# Mutating a minibinder against cysteine synthase

The target was a bacterial cysteine synthase, and the binder was a 63-residue miniprotein.

Target sequence: MSKIYQDNSLTIGNTPLVRLNRIGNGNILVKIESRNPSFSVKCRIGANMIWHAEKNNNINKNVKLIEATSGNTGIALAYVAASRNYRLTLTMPETMSIERKKILKSLGAELILTDGRYGMKGAISKANDIISRNPSKYFLLKQFENPANPEIHQITTGPEIWNDTNGNLDILISAVGTGGTITGITRYIKKIKRKKNLISIAVEPSESPVITQFLAGKAIEPGPHKIQGIGPGFIPKNLDLTIIDQVITVSSEEAILTAKELMKKEGILAGISSGAALYAAIKIQQQKKFSDKKIVVILPSSGERYLSTELFSEL

Starting binder: MEYIALFVLLVKNGKKHEQAFPFTEEILEENVRIRESGEYDEVFMKLWYFDEDGIFTGVEYED

Modelled complex:
């Protein structure tokens, strides 16, 4: 097989699965998605959403790609667009970090900042407004509902986990941003490999527990939190609730402390959402019925993305 | 004190409707009748259990 890729979008995935030796009881394996080309799990969907648009003849060099995102999806789309010679416009709240702006501009993205009071819904509305004025000039990727999102996890992330564990896992834990990661992996393992006894656990911020509220038949009441990349404040269409077995809430404080422990005790440079996912694994492992179960946890991103956050602020 | 909710997914012609209800026998029976009617391509149901603080404690699939 050739070792020379045609462009950097093709280098997504094949991320390592690593045992934790000091956190937990030896039954926790973590999948390090920061080993993707732009250092997050979102590299997979950035590639596949653009590849899918190419295969369906939805885009060409005269069409500008557009997406509402303030985080790792934006960086992923930017590097894929640059590697494949597309123009990209990103809408995002004005409150995002200066580091994020610099990375996106360096990758050639055009940034349109929106009022921070309206959060991601405001950024989404702005993207839709831009398209409505010139619908033939733009292609919206729609990360929260685009089936290419969970698809790339079903065909890459899921098989990687299955092959690396030889099918020997009991519990999958994934924090929910778009829902594509947990959805795609769980579809592969439960439906394609027919391991129906897999327990799939979604993680969300306790400060904004919209999945829990929705499933309880209650009004959705989102709130602010510090766990960047998850908890968007609504139920994503890419989250398949029929295959999820449990939802665990994790506070911003719990997530930050656990991310610090990952770095200090395991040498894994982890982002805040990685801490949230791992904290949920620690909680599950403390239950007697799960103490001997093999747990795979998705670590979505690198700690280097969060140098200016509370994750690195204490001395 | 245990709180129970019924999650329902209805699918017709590729269109999905998802909703959860506070559990009652009446809500369950109504959705079983809908499933048996053949009006929808798929009717999926699942019970979700919560403690008094609203924390998830369990799930039960309704076949």
């Amino acid at each position: 097989m050739s070792k020379i890729y045609q462009d950097n979008s093709l280098t997504i995935g094949n991320t390592p699965l690593v045992r934790l030796n000091r956190i937990g009881n030896g039954n926790i394996l973590v999948k390090i998605e920061s080993r993707n080309p732009s250092f997050s799990v979102k590299c997979r969907i950035g590639a596949n959403m653009i590849w899918h648009a190419e295969k369906n003849n939805n885009i060409n060099k005269n069409v500008k790609l557009i997406e509402a995102t303030s985080g790792n999806t934006g960086i992923a789309l930017a590097y894929v667009a640059a590697s494949r010679n597309y123009r990209l416009t990103l809408t995002m709240p004005e409150t995002m970090s200066i580091e994020r702006k610099k990375i996106l501009k360096s990758l050639g993205a055009e940034l349109i900042l929106t009022d921070g009071r309206y959060g991601m819904k405001g950024a989404i509305s702005k993207a839709n407004d831009i398209i409505s004025r010139n619908p033939s000039k733009y292609f919206l990727l729609k990360q929260f509902e685009n089936p290419a999102n969970p698809e790339i996890h079903q065909i890459t992330t899921g098989p990687e986990i299955w092959n690396d564990t030889n099918g020997n896992l009991d519990i999958l834990i994934s924090a929910v941003g778009t829902g594509g990661t947990i959805t795609g992996i769980t579809r592969y393992i439960k439906k394609i490999k027919r391991k129906k006894n897999l327990i799939s656990i979604a993680v969300e911020p306790s400060e904004s527990p919209v999945i829990t509220q929705f499933l309880a038949g209650k009004a959705i009441e989102p709130g602010p939190h510090k766990i960047q990349g998850i908890g968007p404040g609504f139920i994503p269409k890419n989250l398949d609730l029929t295959i999820i077995d449990q939802v665990i809430t994790v506070s911003s404080e719990e997530a930050i402390l656990t991310a610090k422990e990952l770095m200090k005790k395991e040498g894994i440079l982890a982002g805040i959402s990685s801490g949230a996912a791992l904290y949920a694994a620690i909680k599950i492992q403390q239950q007697k019925k799960f103490s001997d179960k093999k747990i795979v946890v998705i670590l979505p991103s690198s700690g280097e993305r969060y140098l200016s956050t509370e994750l690195f602020s204490e001395l | 004190m245990e709180y129970i909710a019924l999650f329902v997914l209805l699918v017709k012609n590729g269109k999905k409707h998802e909703q959860a209800f506070p559990f009652t026998e009446e809500i369950l029976e109504e959705n079983v009748r809908i499933r048996e009617s053949g009006e929808y391509d798929e009717v999926f149901m699942k019970l979700w259990y919560f403690d008094e603080d609203g924390i998830f404690t369990g799930v039960e699939y309704e076949d």

The target site included a largely nonpolar helical patch (F214, L215, A216), a loop (L241 to D245) and the adjoining strand (Q246, V247). The binder faced it mainly with its β-strands. All structures and binding effects described here were computed, and none was measured. Each candidate was made from the best design so far, called the working design, and compared with it. Mutations always refer to the binder.

1. The way I see it, F7I was a large loss for predicted binding. The binder's F7 had rested against target F214, L215 and L241, and with isoleucine no reliable binding arrangement emerged. The shorter, branched side chain probably could not span that nonpolar surface as the ring had. The starting binder remained the working design.

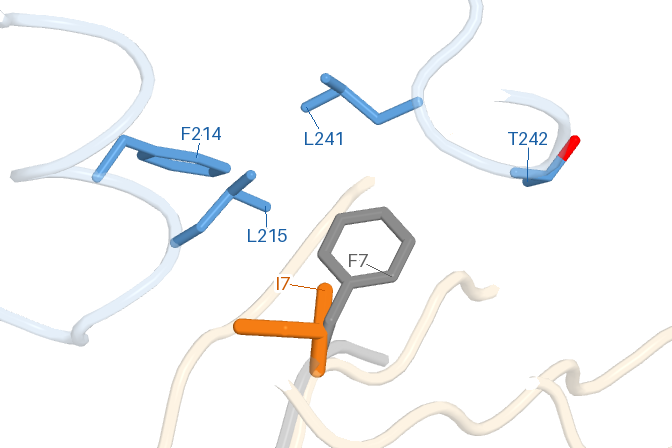
F7I overlaid on the earlier pose near target F214, L215 and L241, with the old side chain gray, the new one orange and target residues blue. The close-ups each come from a single predicted structure, whose polar contacts are dashed; the text counts only contacts that most of the models share.

2. As a result of A20F/F44S/Y61I, predicted affinity was lost. The binder's F20 reached target F214, L215 and L241, where alanine had met only L215. However, S44 gave up the contact with target T242, and I61 the hydrogen bond to target D245. The binder also shifted, separating its Y3 from target A216. No single mutation could be blamed, and all were dropped.

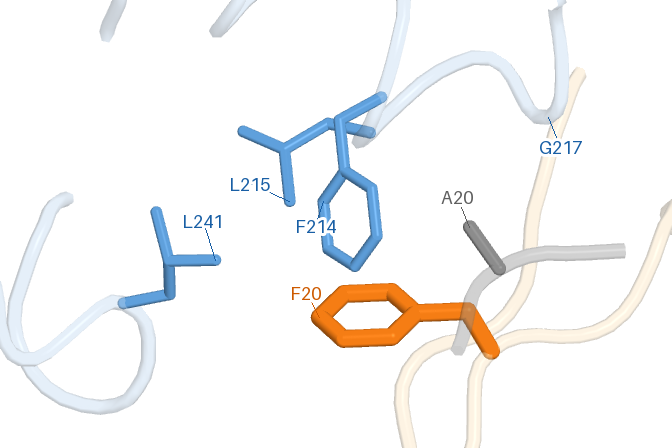
A20F beside target F214, L215, G217 and L241.

3. A5Y/K46W/W48Y/Y61K yielded a binder predicted to grip far less firmly than the working design. It could not be placed with confidence and was set aside. The binder's K46 had hydrogen-bonded to the backbone of target L241, T242 and I244, while its W48 lay against target L215 and D245 to V247. A lysine ammonium group can serve several carbonyls at once, which tryptophan cannot, so that substitution was one plausible cause.

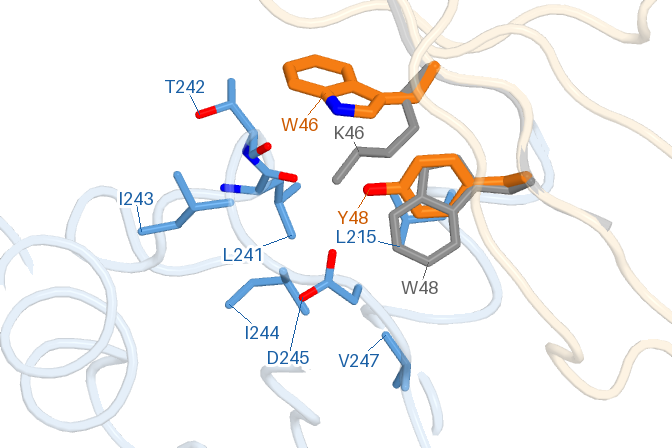
W48Y and K46W overlaid on the earlier pose near target L215, L241 to D245, and V247.

4. Binding after L9E/E18L/F56R was predicted to be much worse than that of the working design, which was kept. No convincing complex formed. The binder's L9 had touched target T242 and its F56 target Q246, while its E18 only grazed the site. Putting charges at two packing positions may have been costly, though the effects were not separated.

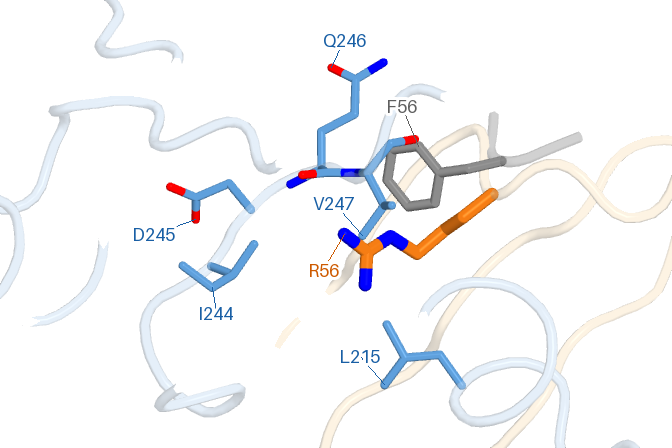
F56R overlaid on the earlier pose near target D245, Q246 and V247.

5. Once F44Y was in the sequence, computed affinity was far lower, and the mutation was discarded. Tyrosine lay against target T242 just as phenylalanine had, so the contacts did not explain the drop.

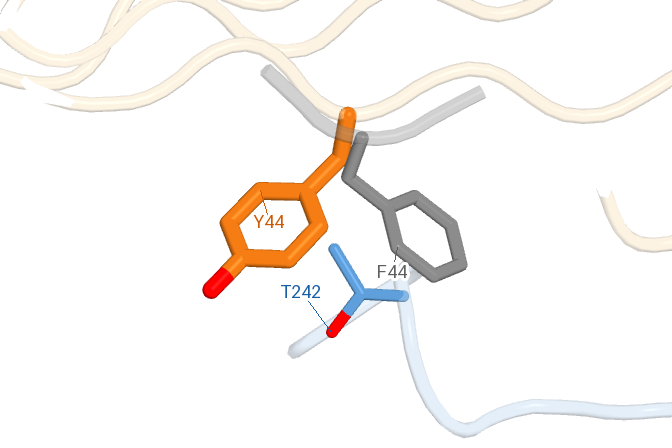
F44Y beside target T242.

6. The takeaway for A5L/F7L/F56V/Y61K was that modelled binding deteriorated sharply, leaving no trustworthy pose. The binder lost the rings that had met the target's nonpolar patch, Q246 and D245, and gained bulk where it had faced target A216. Losing the binder's F7 echoed candidate 1, but any of the four could have contributed. None was kept.

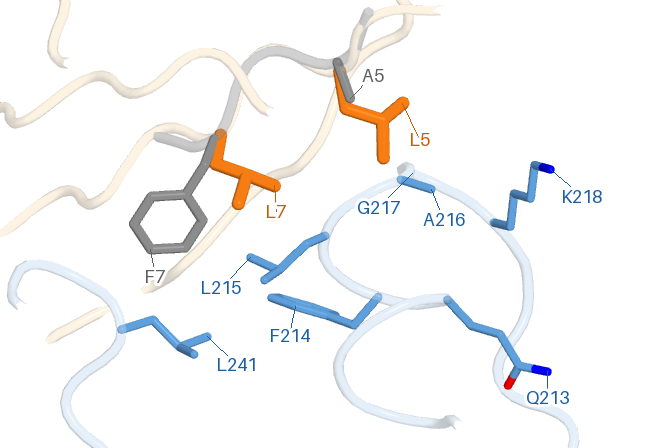
F7L and A5L overlaid on the earlier pose near target F214, L215, A216 and L241.

7. As I read it, A5S/E18P/F56L was a gain for predicted binding. The binder's S5 kept alanine's contact with target A216 and added a hydrogen bond to the backbone of L215. Its P18 settled against target F214, which glutamate had only brushed. Its L56 still met target Q246, now also through a hydrogen bond from the binder backbone, and reached V247. A small hydroxyl suits exposed backbone, and proline suits an aromatic face, but the credit could not be divided. This became the working design.

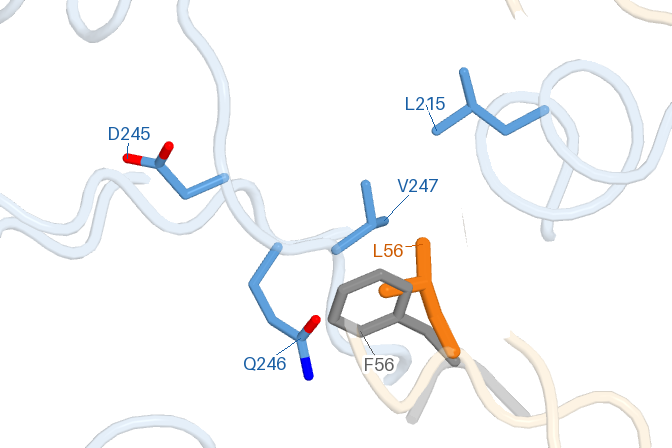
F56L beside target L215, D245, Q246 and V247.

8. As a result of F7V/A20E/P22K/Y61Q, much predicted affinity was lost, and the candidate, lacking a dependable pose, was rejected. The binder's F7 and A20 had both touched target F214 and L215, its Y61 had bonded to target D245, and its P22 had hardly reached target G217. Removing a ring and adding a charge at the nonpolar patch were likely liabilities.

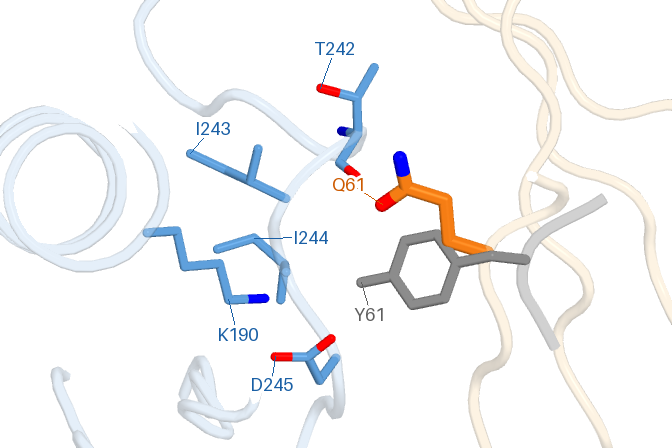
Y61Q overlaid on the earlier pose near target K190 and T242 to D245.

9. K15E/P18Q/Q19N/N31M yielded a binder expected to grip more firmly. Its Q18 lay against target F214 as proline had, position 19 still only skimmed that residue, and positions 15 and 31 made no lasting target contact before or after. The binder's A20 even lost touch with target F214, so the contacts left the gain unexplained. All four mutations entered the working design.

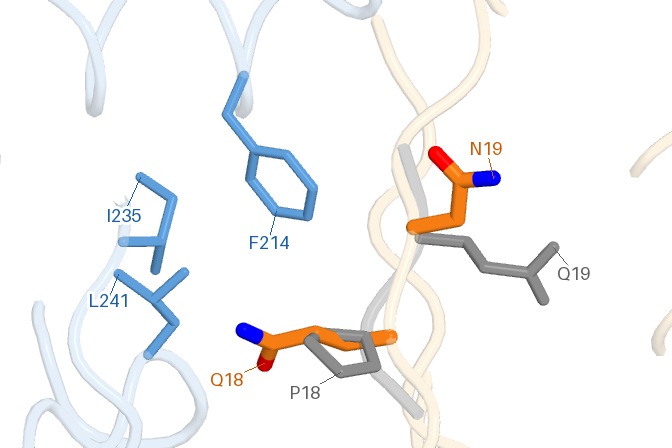
P18Q and Q19N near target F214, I235 and L241.

10. Predicted binding after S5N/K46H/F50Y was far worse than that of the working design, which stood. No credible placement was found. The binder's S5 and K46 had both hydrogen-bonded to target backbone, and its F50 had covered target L215 and A216. Histidine probably lacked lysine's reach into the loop, although the other mutations may also have hurt.

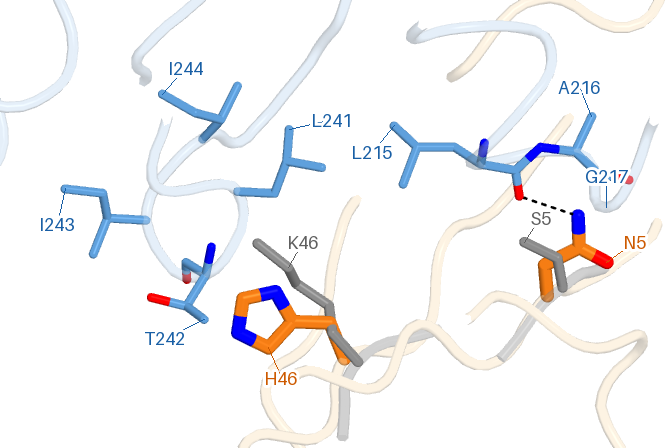
K46H and S5N near target L215, A216 and L241 to I244.

11. With F44P in the sequence, computed affinity was about unchanged, and the mutation was not adopted. Proline gave up phenylalanine's contact with target T242, suggesting that this contact was dispensable. The trouble in candidate 5 therefore seemed to lie with tyrosine's added hydroxyl.

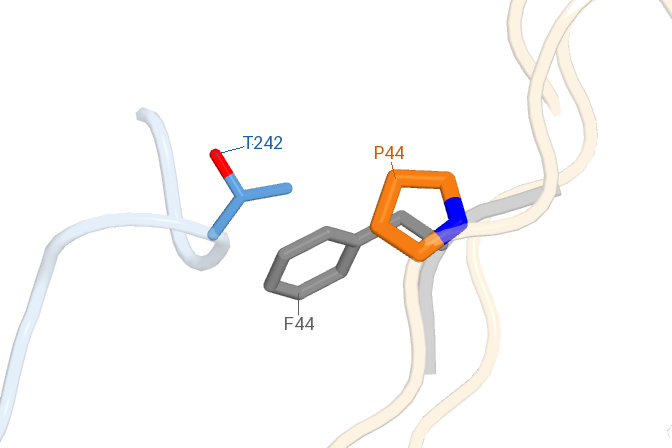
F44P near target T242.

12. The takeaway for F7V was that predicted binding deteriorated severely. The binder's F7 had been touching target F214, L241 and T242, and valine left no well-defined complex. As with isoleucine, a small branched side chain apparently covered too little of the patch, so phenylalanine stayed.

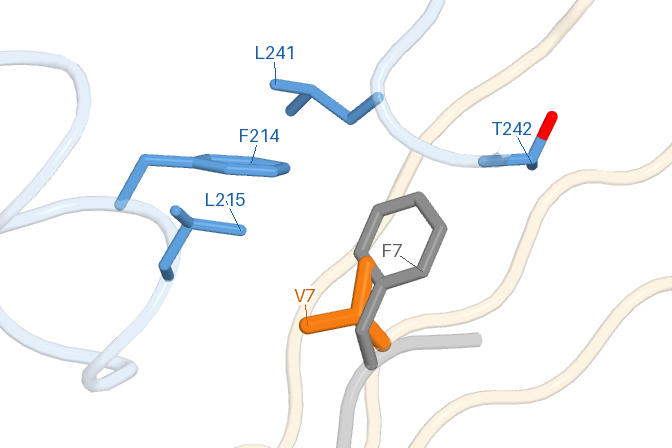
F7V near target F214, L215, L241 and T242.

13. To my eye, L56N was a gain for modelled binding. In the working design, leucine had touched only target V247. Asparagine hydrogen-bonded to that residue's backbone and leaned on Q246, while the binder's W48 gained contacts with target I244, Q246 and V247. An amide pairs well with exposed strand backbone, and this bond may have helped seat the tryptophan. The mutation was carried forward.

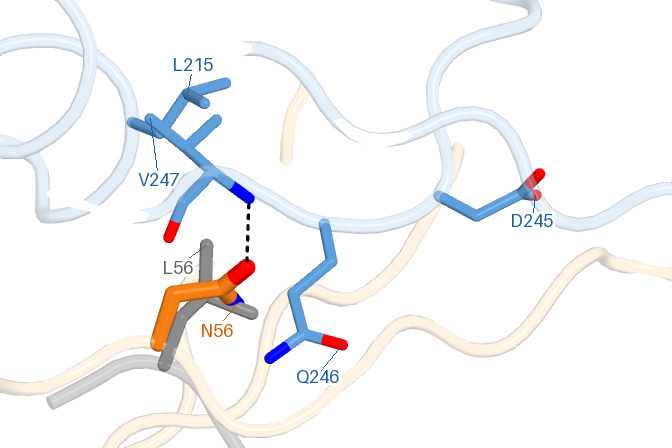
L56N beside target L215, D245, Q246 and V247.

14. As a result of Y3F/F7W/L9M, predicted affinity was neither clearly gained nor lost. The binder's F3 still touched target A216 but lacked tyrosine's hydrogen bond. Its W7 covered target L215, L241 and T242, leaving F214, and its M9 retained target T242. New hydrogen bonds to target T249 and K283 may have offset lost packing on I244 to Q246. Another aromatic residue thus seemed tolerable at binder position 7, at least in this combination. The working design was unchanged.

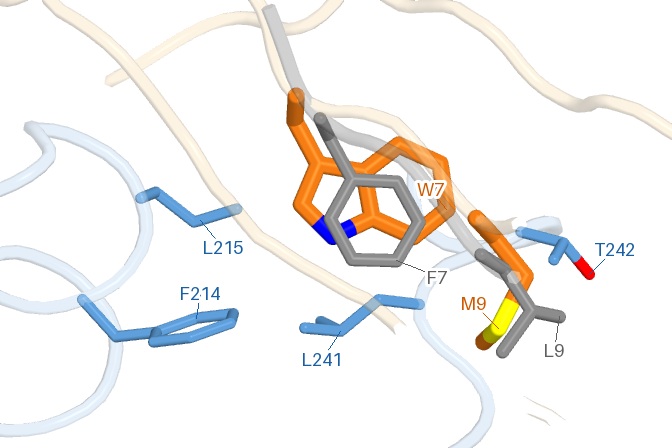
F7W and L9M near target F214, L215, L241 and T242.

15. P22A/K46Q/F50W/Y61D yielded a binder predicted to hold far less firmly. It had no reliable pose and was dropped. The binder's P22 had been marginal, but its K46 had bonded to the target loop, its F50 had met target L215 and A216, and its Y61 had bonded to target K190 and D245. Losing lysine's charge, enlarging the ring or bringing an acid near target D245 could each have contributed.

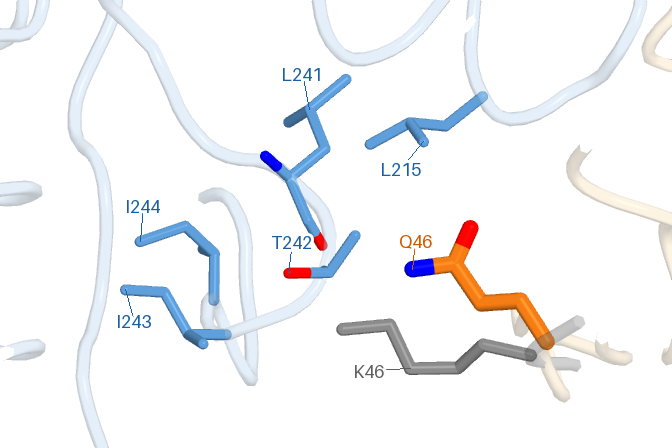
K46Q overlaid on the earlier pose near target L215 and L241 to I244.

16. Computed binding after Q18I was on par with that of the working design, so glutamine stayed. Both side chains rested on target F214, and extra contacts from the binder's F7 and A20 brought no clear benefit. The position appeared to accept either polar or nonpolar chemistry.

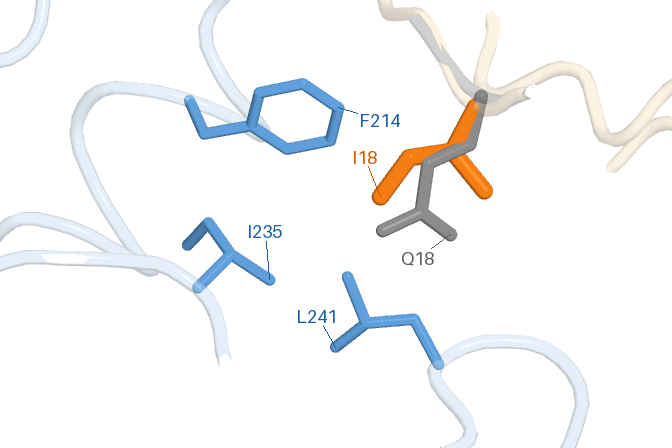
Q18I near target F214, I235 and L241.

17. Once A20Y was in the sequence, expected affinity was much lower. Alanine had sat against target L215, whereas tyrosine met G217 and hydrogen-bonded to its backbone. Meanwhile, the binder's S5 lost its packing against target A216, and its Q18 lost target F214. The bulky ring probably disturbed a close fit that was worth more than the new bond, and it was not kept.

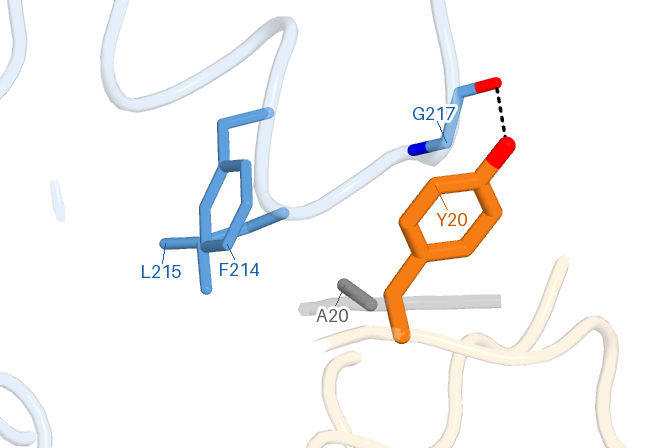
A20Y near target F214, L215 and G217.

The best design overall was candidate 13, which carried A5S/K15E/E18Q/Q19N/N31M/F56N relative to the start. It was predicted to bind far better than the starting binder, with a confidently modelled interface.

Final binder: MEYISLFVLLVKNGEKHQNAFPFTEEILEEMVRIRESGEYDEVFMKLWYFDEDGINTGVEYED

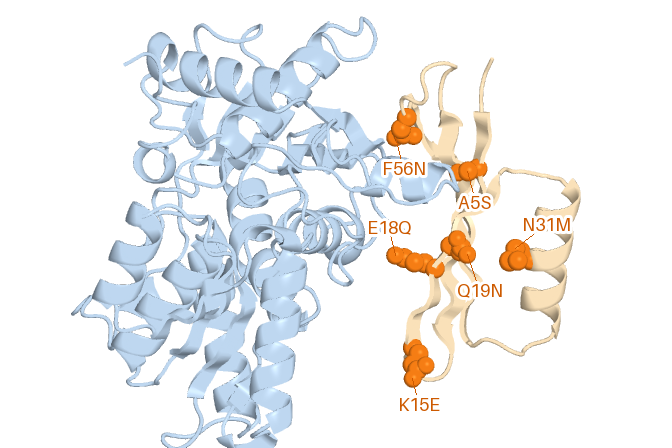
The final complex, with the target pale blue, the binder pale orange and side chains that differ from the start as orange spheres.

For this target, the predictions favored an aromatic residue at binder position 7, covering target F214, L215 and L241. They also favored a small residue at position 20 against target L215, and asparagine over leucine at position 56, bonding to the backbone of target V247. Single mutations supported each of these preferences.

The best model also used the binder's K46 to bond to the target loop backbone, its W48 and F50 for broad packing, its Y3 and S5 to bond to the target helix backbone, and its Y61 to reach target K190 and D245. These positions changed only in combinations, so their individual importance was less certain, although every candidate that replaced K46 fared far worse. Binder position 18 was more forgiving. The predictions argued most directly against small branched residues at position 7 and tyrosine at 20 or 44, and more tentatively against new charges at packing positions.